# Variants of a minibinder against a bacterial ArsC family transcriptional regulator

Target, the ArsC family regulator: MLFICYPKCTTCQKARKWLEEHKMQYTERNIATNNPTYEELKTWHEKSGLPLKRFFNTSGMIYREMQLKDKLPSMSEEEQLKLLATDGMLVKRPILITEDKVLVGFKEADWDTLERSLQG

Starting binder: GGLELMRKRAILREAERILEKHKRLAKGNERELRRKFGDNPRKVEFVRKAMIEEMEIFTKAVLADPTESVLRELRNDLDELFYEVRLLINQ

Co-folded model of the target and the binder:
């Protein structure tokens, strides 16, 4: 599985600890220095089943500076994906990509559910 | 029942501890922002308001749904904003 994170942020450190405690095998990718591409984000969004807004780092300073809370409702999905691809700091972190699922943000209940599905 | 009320009270006490910690961090961050961005007071005010707003979001949302899962998610969001403020200060 692929673990997209900003290595030093607190939430990503918690998620990494969860992966290691549960003996998961993963490849780590830095969201800032090796940011997601448009094609990756498009594929991950489709696979996630989540609203595209969930892929935005809404707590981020760039999100606030660009006034995206007000602008996103008027943007197409293509425009939003292109915007997300411009800067990894706009992208919600961490992201966990598996063969079957894409999890966005560290929500322990969702990650526990994923683990159970992999073991069954 | 009484067990649910004790759990809610424990959640709210922990939320208060988290909030007080972040209020202290915000005061220190504001001082550092003024030192670094003294020539750009609009930037300082923008970042200061972002910290206050995120703490207000945290408080309102925990009060509306005082559960462990909500507290964890809101704490993560609050910590993420404050981490980004530290990145800005340390550039």
């Amino acid at each position: 599985m692929l673990f997209i994170c900003y290595p030093k942020c607190t939430t990503c450190q918690k998620a990494r600890k969860w992966l290691e405690e549960h003996k998961m095998q993963y490849t780590e990718r830095n969201i800032a220095t090796n940011n997601p591409t448009y094609e990756e984000l498009k594929t991950w969004h489709e696979k996630s089943g989540l609203p595209l807004k969930r892929f935005f780092n809404t707590s981020g300073m760039i999100y606030r500076e660009m006034q995206l809370k007000d602008k996103l409702p008027s943007m197409s999905e293509e425009e939003q994906l292109k915007l997300l691809a411009t800067d990894g700091m706009l992208v919600k972190r961490p992201i966990l990509i598996t063969e079957d699922k894409v999890l966005v943000g560290f929500k322990e209940a969702d990650w526990d559910t994923l683990e159970r599905s992999l073991q069954g | 029942g009484g067990l649910e009320l004790m759990r809610k009270r424990a959640i709210l006490r922990e939320a208060e501890r988290i909030l007080e910690k972040h209020k202290r961090l915000a005061k220190g961050n504001e001082r550092e922002l003024r030192r670094k961005f003294g020539d750009n007071p609009r930037k300082v005010e923008f970042v200061r308001k972002a910290m206050i707003e995120e703490m207000e979001i945290f408080t309102k949302a925990v009060l509306a749904d005082p559960t462990e899962s909500v507290l964890r998610e809101l704490r993560n969001d609050l910590d993420e904003l404050f981490y980004e403020v530290r990145l800005l200060i340390n550039q």

Nothing was measured: all structures and outcomes below are computed predictions.

## 1. E84I

Binder replacement E84I was predicted to be a large regression from the parent, here the starting design. On helix 3, E84 had hydrogen-bonded to target N57 and the M61 backbone, rested against G60 and formed a salt bridge with R93. The mutant could not be placed reliably on the target, plausibly because isoleucine cannot make those polar bonds.

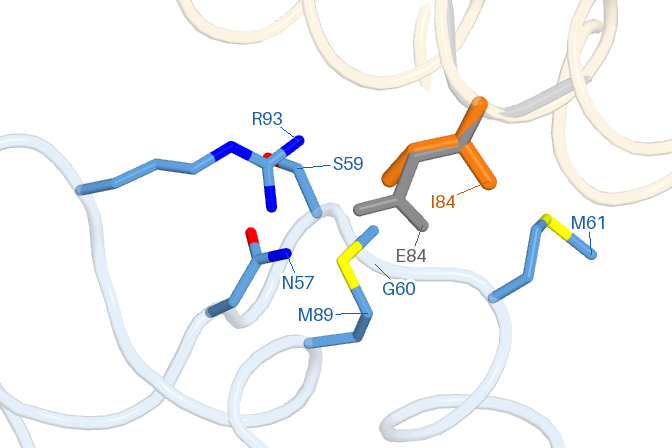
E84I overlaid on the parent's pose near target N57, M61 and R93, with the old side chain gray, the new one orange and target residues blue. Dashes in these pictures mark polar contacts in a single prediction; the discussion ignores those that don't recur across predictions.

## 2. E80V/L81V/L87V

Introducing E80V/L81V/L87V sharply lowered predicted binding. In the parent's helix 3, E80 engaged target C9, T11 and R93, L81 grazed target S59, M61 and R64, and L87 lay against target Y6. No dependable binding mode remained. Valine is short and a poor helix former, but the loss could not be assigned to one replacement.

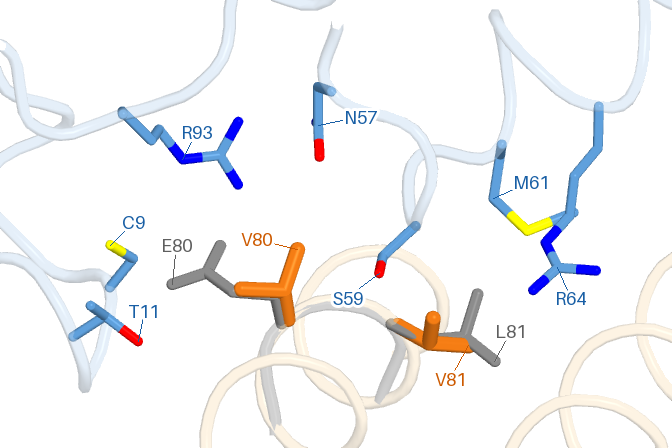
E80V and L81V overlaid on the parent's pose near target C9, T11, M61 and R93.

## 3. K43R/E73Y/D79S

The predicted effect of K43R/E73Y/D79S was much weaker binding. K43, on helix 2, had no persistent target contact; on helix 3, E73 formed a salt bridge with target K107, and D79 brushed target T10 and K14. The mutant's position was uncertain. Removing two acids near target lysines may have contributed, although their effects were not separated.

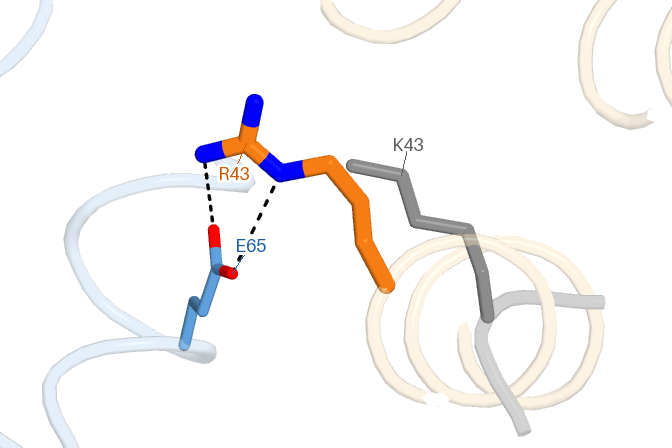
K43R with target E65.

## 4. L81D

The L81D mutant was predicted to bind far worse. The leucine had only skimmed target S59, M61 and R64, yet aspartate left no convincing complex. Such light contacts hardly explained the loss; partly burying a charge may have been costly.

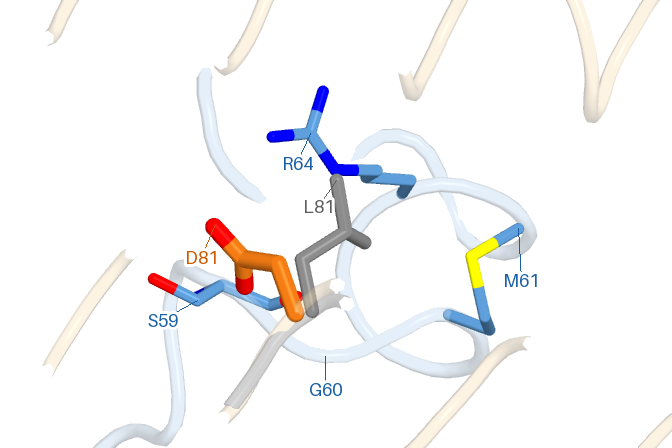
L81D overlaid on the parent's pose near target S59, M61 and R64.

## 5. R72E

With R72E, modelled binding improved greatly, and the mutant became the parent. The helix 3 arginine had made no lasting target contact, whereas glutamate lay against target K107 and hydrogen-bonded to the E108 backbone, despite that residue's like charge. Binder N76 gained a hydrogen bond to the target F106 backbone, and binder D79 gained packing on target T10 and a salt bridge with K14. Reversing the charge probably let the helix settle against this lysine-bearing surface.

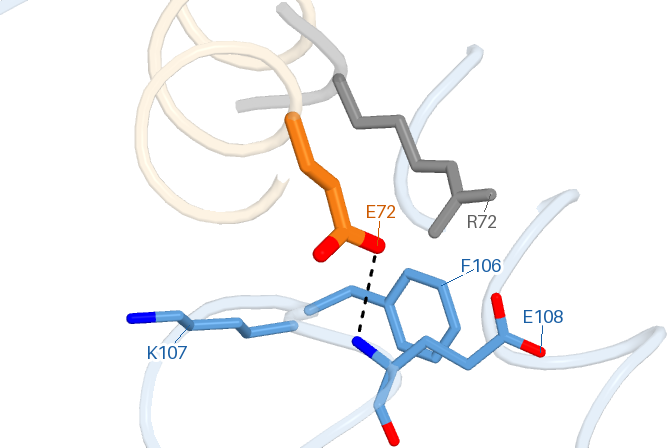
R72E with target F106, K107 and E108.

## 6. L81E

The computed effect of L81E was a large reduction in binding. In the new parent, L81 packed against target M61; with glutamate, the binder found no reliable placement. Both acids had now fared poorly here, suggesting a need for nonpolar contact with the methionine.

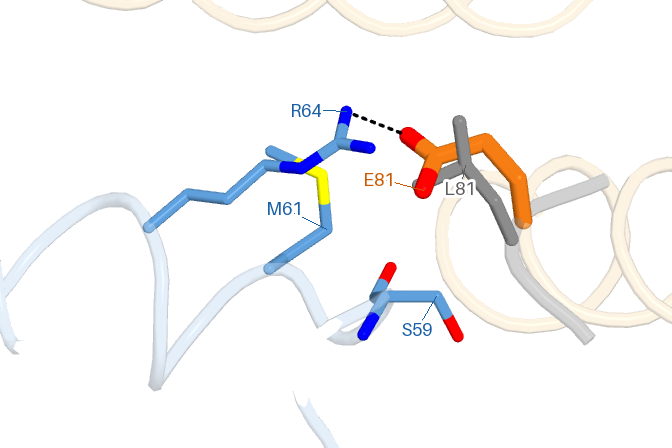
L81E with target S59, M61 and R64.

## 7. F46K

F46K was a large predicted regression from the parent. The helix 2 phenylalanine had covered target M61, R64 and E65, while lysine held no steady contact. Binder E54 also lost its hydrogen bond to target S59, and binder E84 its packing on target G60. The ring probably offered a broad nonpolar surface that a flexible, charged side chain could not.

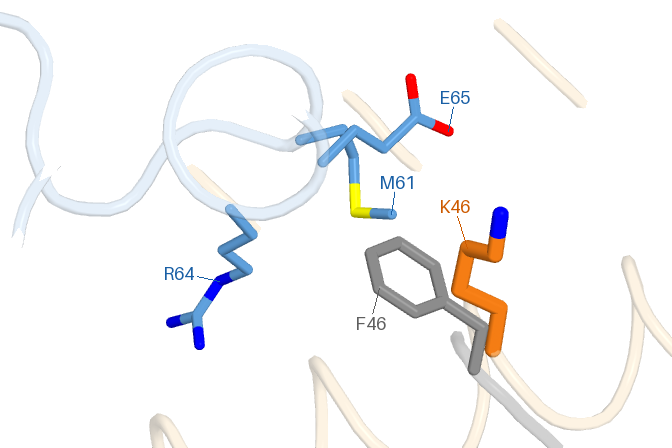
F46K with target M61, R64 and E65.

## 8. A64K

Introducing A64K left predicted binding essentially intact, and the parent was retained. Neither side chain at this helix 2 position engaged the target. Binder E80 lost its packing on target C9 and T11 and its bond to the T11 backbone, at no evident cost.

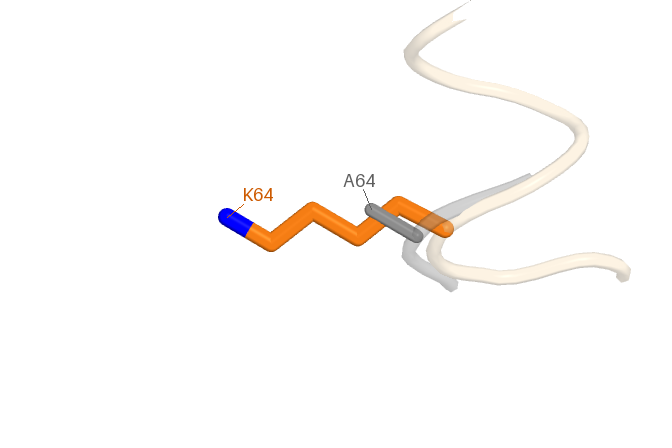
A64K, with no target residue close enough to draw.

## 9. L87E

The predicted effect of L87E was stronger binding, and the mutant became the parent. Glutamate preserved the leucine's packing against target Y6 and added a hydrogen bond to it, a natural pairing of carboxylate and tyrosine hydroxyl. However, binder A50 lost contact with target M61, and binder E54 its bond to target S59, so the contacts only partly explained the gain.

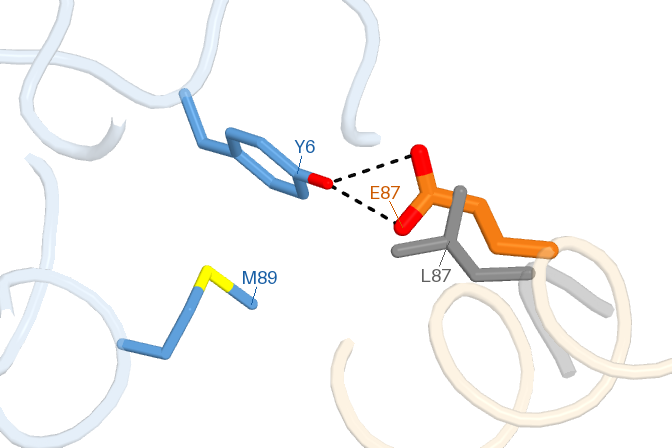
L87E with target Y6 and M89.

## 10. E54Q/E80N/Y83F

The E54Q/E80N/Y83F mutant was predicted to bind better and became the parent. On helix 2, Q54 stayed against target S59 and hydrogen-bonded to R64 in place of a salt bridge. On helix 3, E80 had contacted target C9 and T11 and paired with R93; the shorter N80 instead hydrogen-bonded to target N57, S59 and R93. F83 kept the tyrosine's packing on target Y6, K8 and C9.

Elsewhere, binder D77 gained packing on target S59, while binder E87 lost its packing on target Y6. Amides both donate and accept hydrogen bonds, which may suit this polar patch, but no single replacement could be credited.

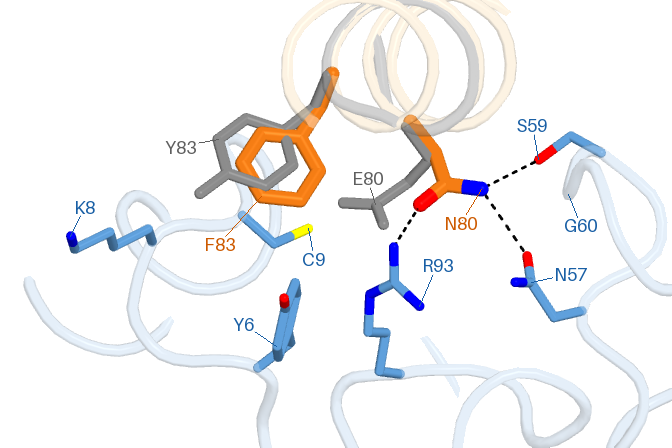
E80N and Y83F with target Y6, K8, C9, N57, S59 and R93.

## 11. E87L

With E87L, modelled binding held about steady, and E87 was kept. Leucine exchanged the hydrogen bond to target Y6 for packing, and binder A50 regained contact with target M61. The earlier advantage of glutamate therefore seemed to depend on the surrounding sequence.

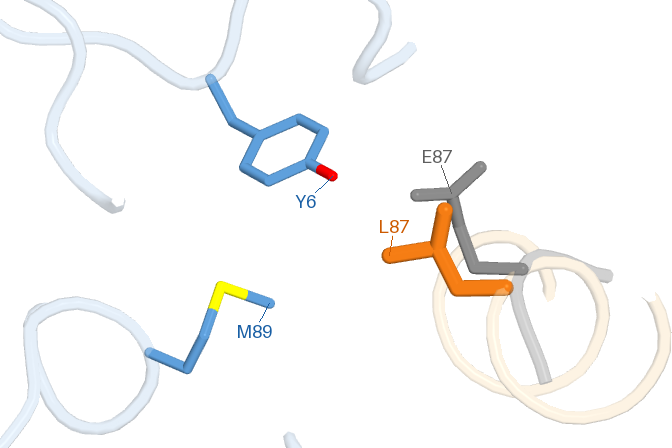
E87L with target Y6 and M89.

## 12. N76K

Judged against the parent, N76K reduced predicted binding. Lysine kept the helix 3 asparagine's bond to the target F106 backbone but lost its packing on T11 and hydrogen bond to K14. Binder E72 also disengaged from target K107 and E108, and binder Q54 from target S59. A longer, positive side chain probably fitted poorly near target K14 and K107.

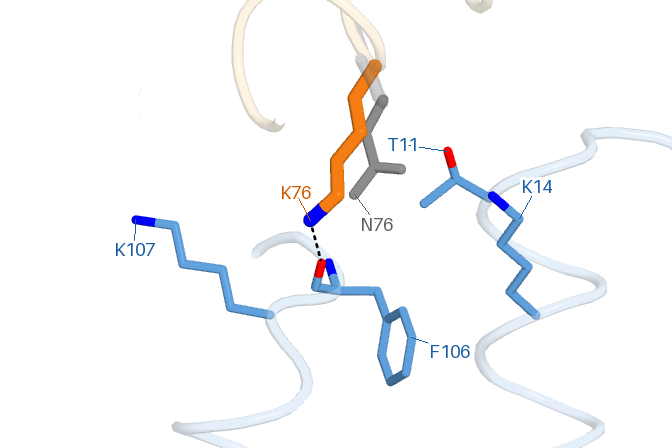
N76K with target T11, K14, F106 and K107.

## 13. E73Q

E73Q gave no clear predicted change from the parent and was not adopted. Glutamine lost the salt bridge to target K107 but still lay against it and added a hydrogen bond to the F106 backbone. Binder E87 regained packing on target Y6. These gains may have offset the missing charge.

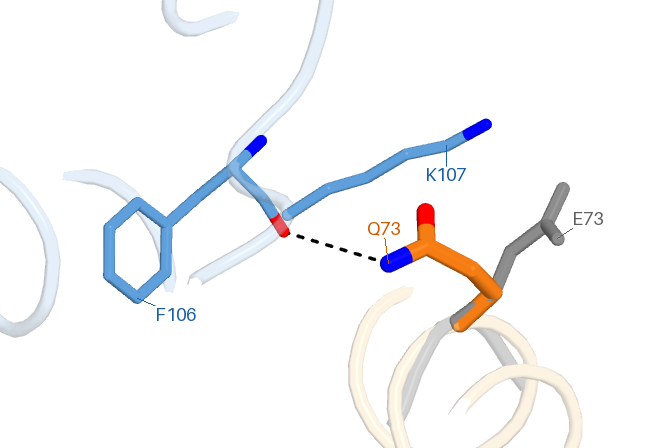
E73Q with target F106 and K107.

## 14. S69E

Introducing S69E left expected binding about the same, so the parent stood. The helix 3 serine had only brushed target K107, and glutamate found no lasting partner. Binder E73 lost its salt bridge to target K107, again suggesting that this pairing was dispensable.

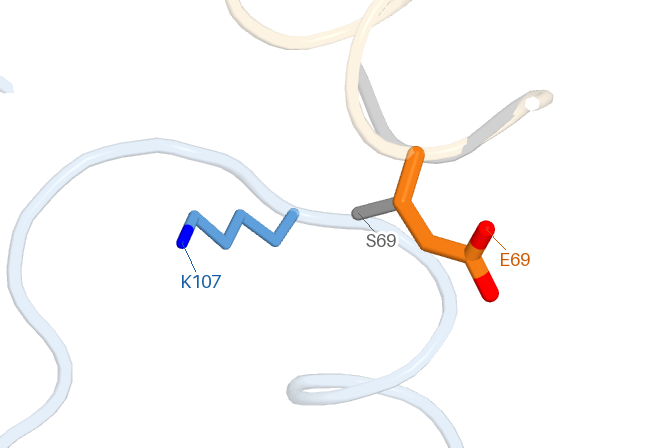
S69E with target K107.

## 15. I11V/E30M/A64K

I11V/E30M/A64K was predicted to make binding neither stronger nor weaker and was not kept. Binder positions 11 and 30, on helix 1, and 64, on helix 2, had no persistent target contact before or after, consistent with their tolerance of these replacements.

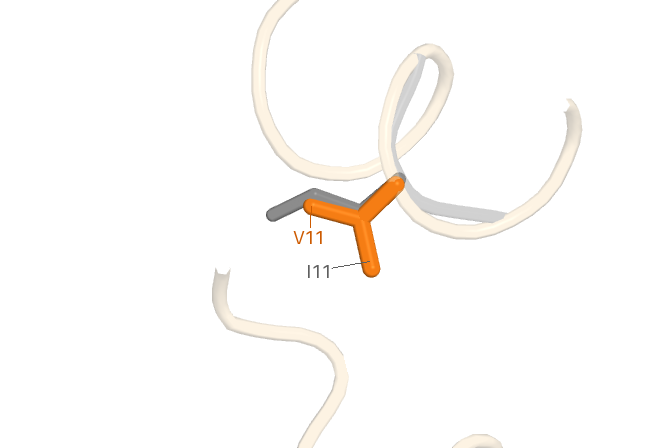
I11V, with no target residue close enough to draw.

## 16. E87M

The E87M mutant was predicted to bind much like the parent, which was retained. Methionine replaced the hydrogen bond to target Y6 with packing on Y6 and M89, and binder A50 again touched target M61. As with leucine in this parent, nonpolar contact appeared to compensate.

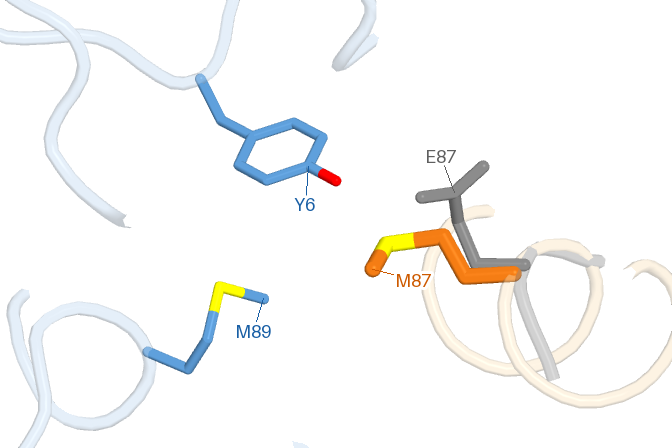
E87M with target Y6 and M89.

## 17. E53D/Q54F/F83N

With E53D/Q54F/F83N, modelled binding worsened greatly. D53 preserved the salt bridge to target R64, whereas F54 stayed against target S59 but lost the hydrogen bond to R64. N83 traded aromatic packing on target Y6, K8 and C9 for a hydrogen bond to T10. Binder K49 also approached the like-charged target R64, and binder D79 left target T10. Losing the ring at 83 or the amide at 54 could have mattered, but neither was tested alone.

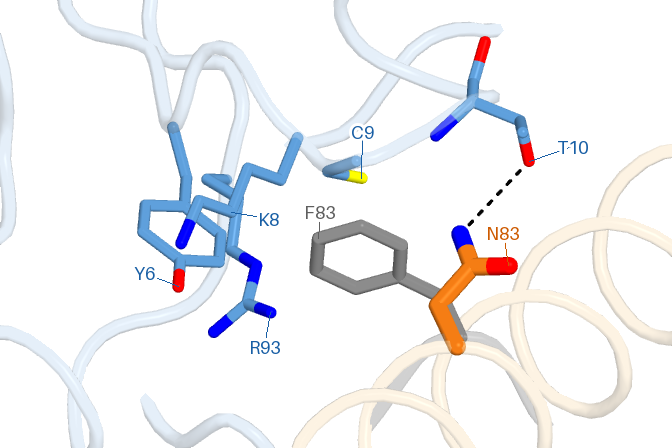
F83N with target Y6, K8, C9, T10 and R93.

## The best design and what the target favored

The best design was mutant 10, which carried E54Q/R72E/E80N/Y83F/L87E relative to the start. It was predicted to bind far better than the starting binder, with a confidently modelled interface.

Final sequence: GGLELMRKRAILREAERILEKHKRLAKGNERELRRKFGDNPRKVEFVRKAMIEQMEIFTKAVLADPTESVLEELRNDLDNLFFEVRELINQ

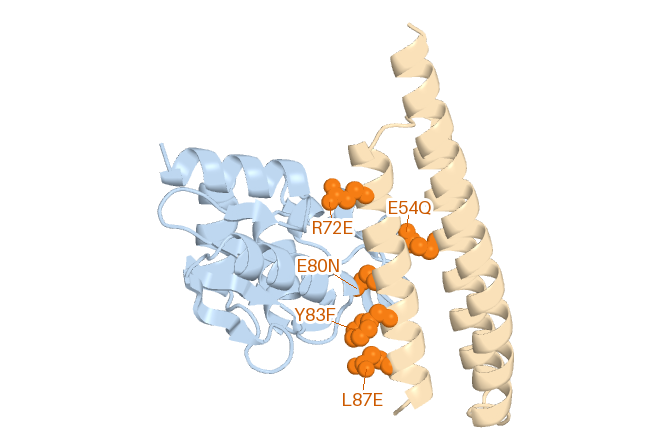
The final complex, with the target pale blue, the binder pale orange and side chains that differ from the start as orange spheres.

The predictions favored an interface carried by binder helices 2 and 3, with a polar center flanked by nonpolar packing. At the center, glutamate at 84 bonded to target N57, R93 and the M61 backbone. Amides at 54 and 80, favored as a set with F83, extended this network to target S59 and R64. Alongside, binder F46 and L81 covered target M61, and an aromatic ring at 83 lay across target Y6, K8 and C9.

The target's basic residues were met by acids: binder E53 paired with R64, D77 with K92 and D79 with K14. Glutamate at 72, beside target K107, gave the largest predicted gain, and neutral asparagine suited 76. Position 73 accepted glutamate or glutamine, and 87 accepted glutamate, leucine or methionine in the final background.

The predictions argued against acids at binder position 81, isoleucine at 84, lysine at 46 or 76, and arginine at 72.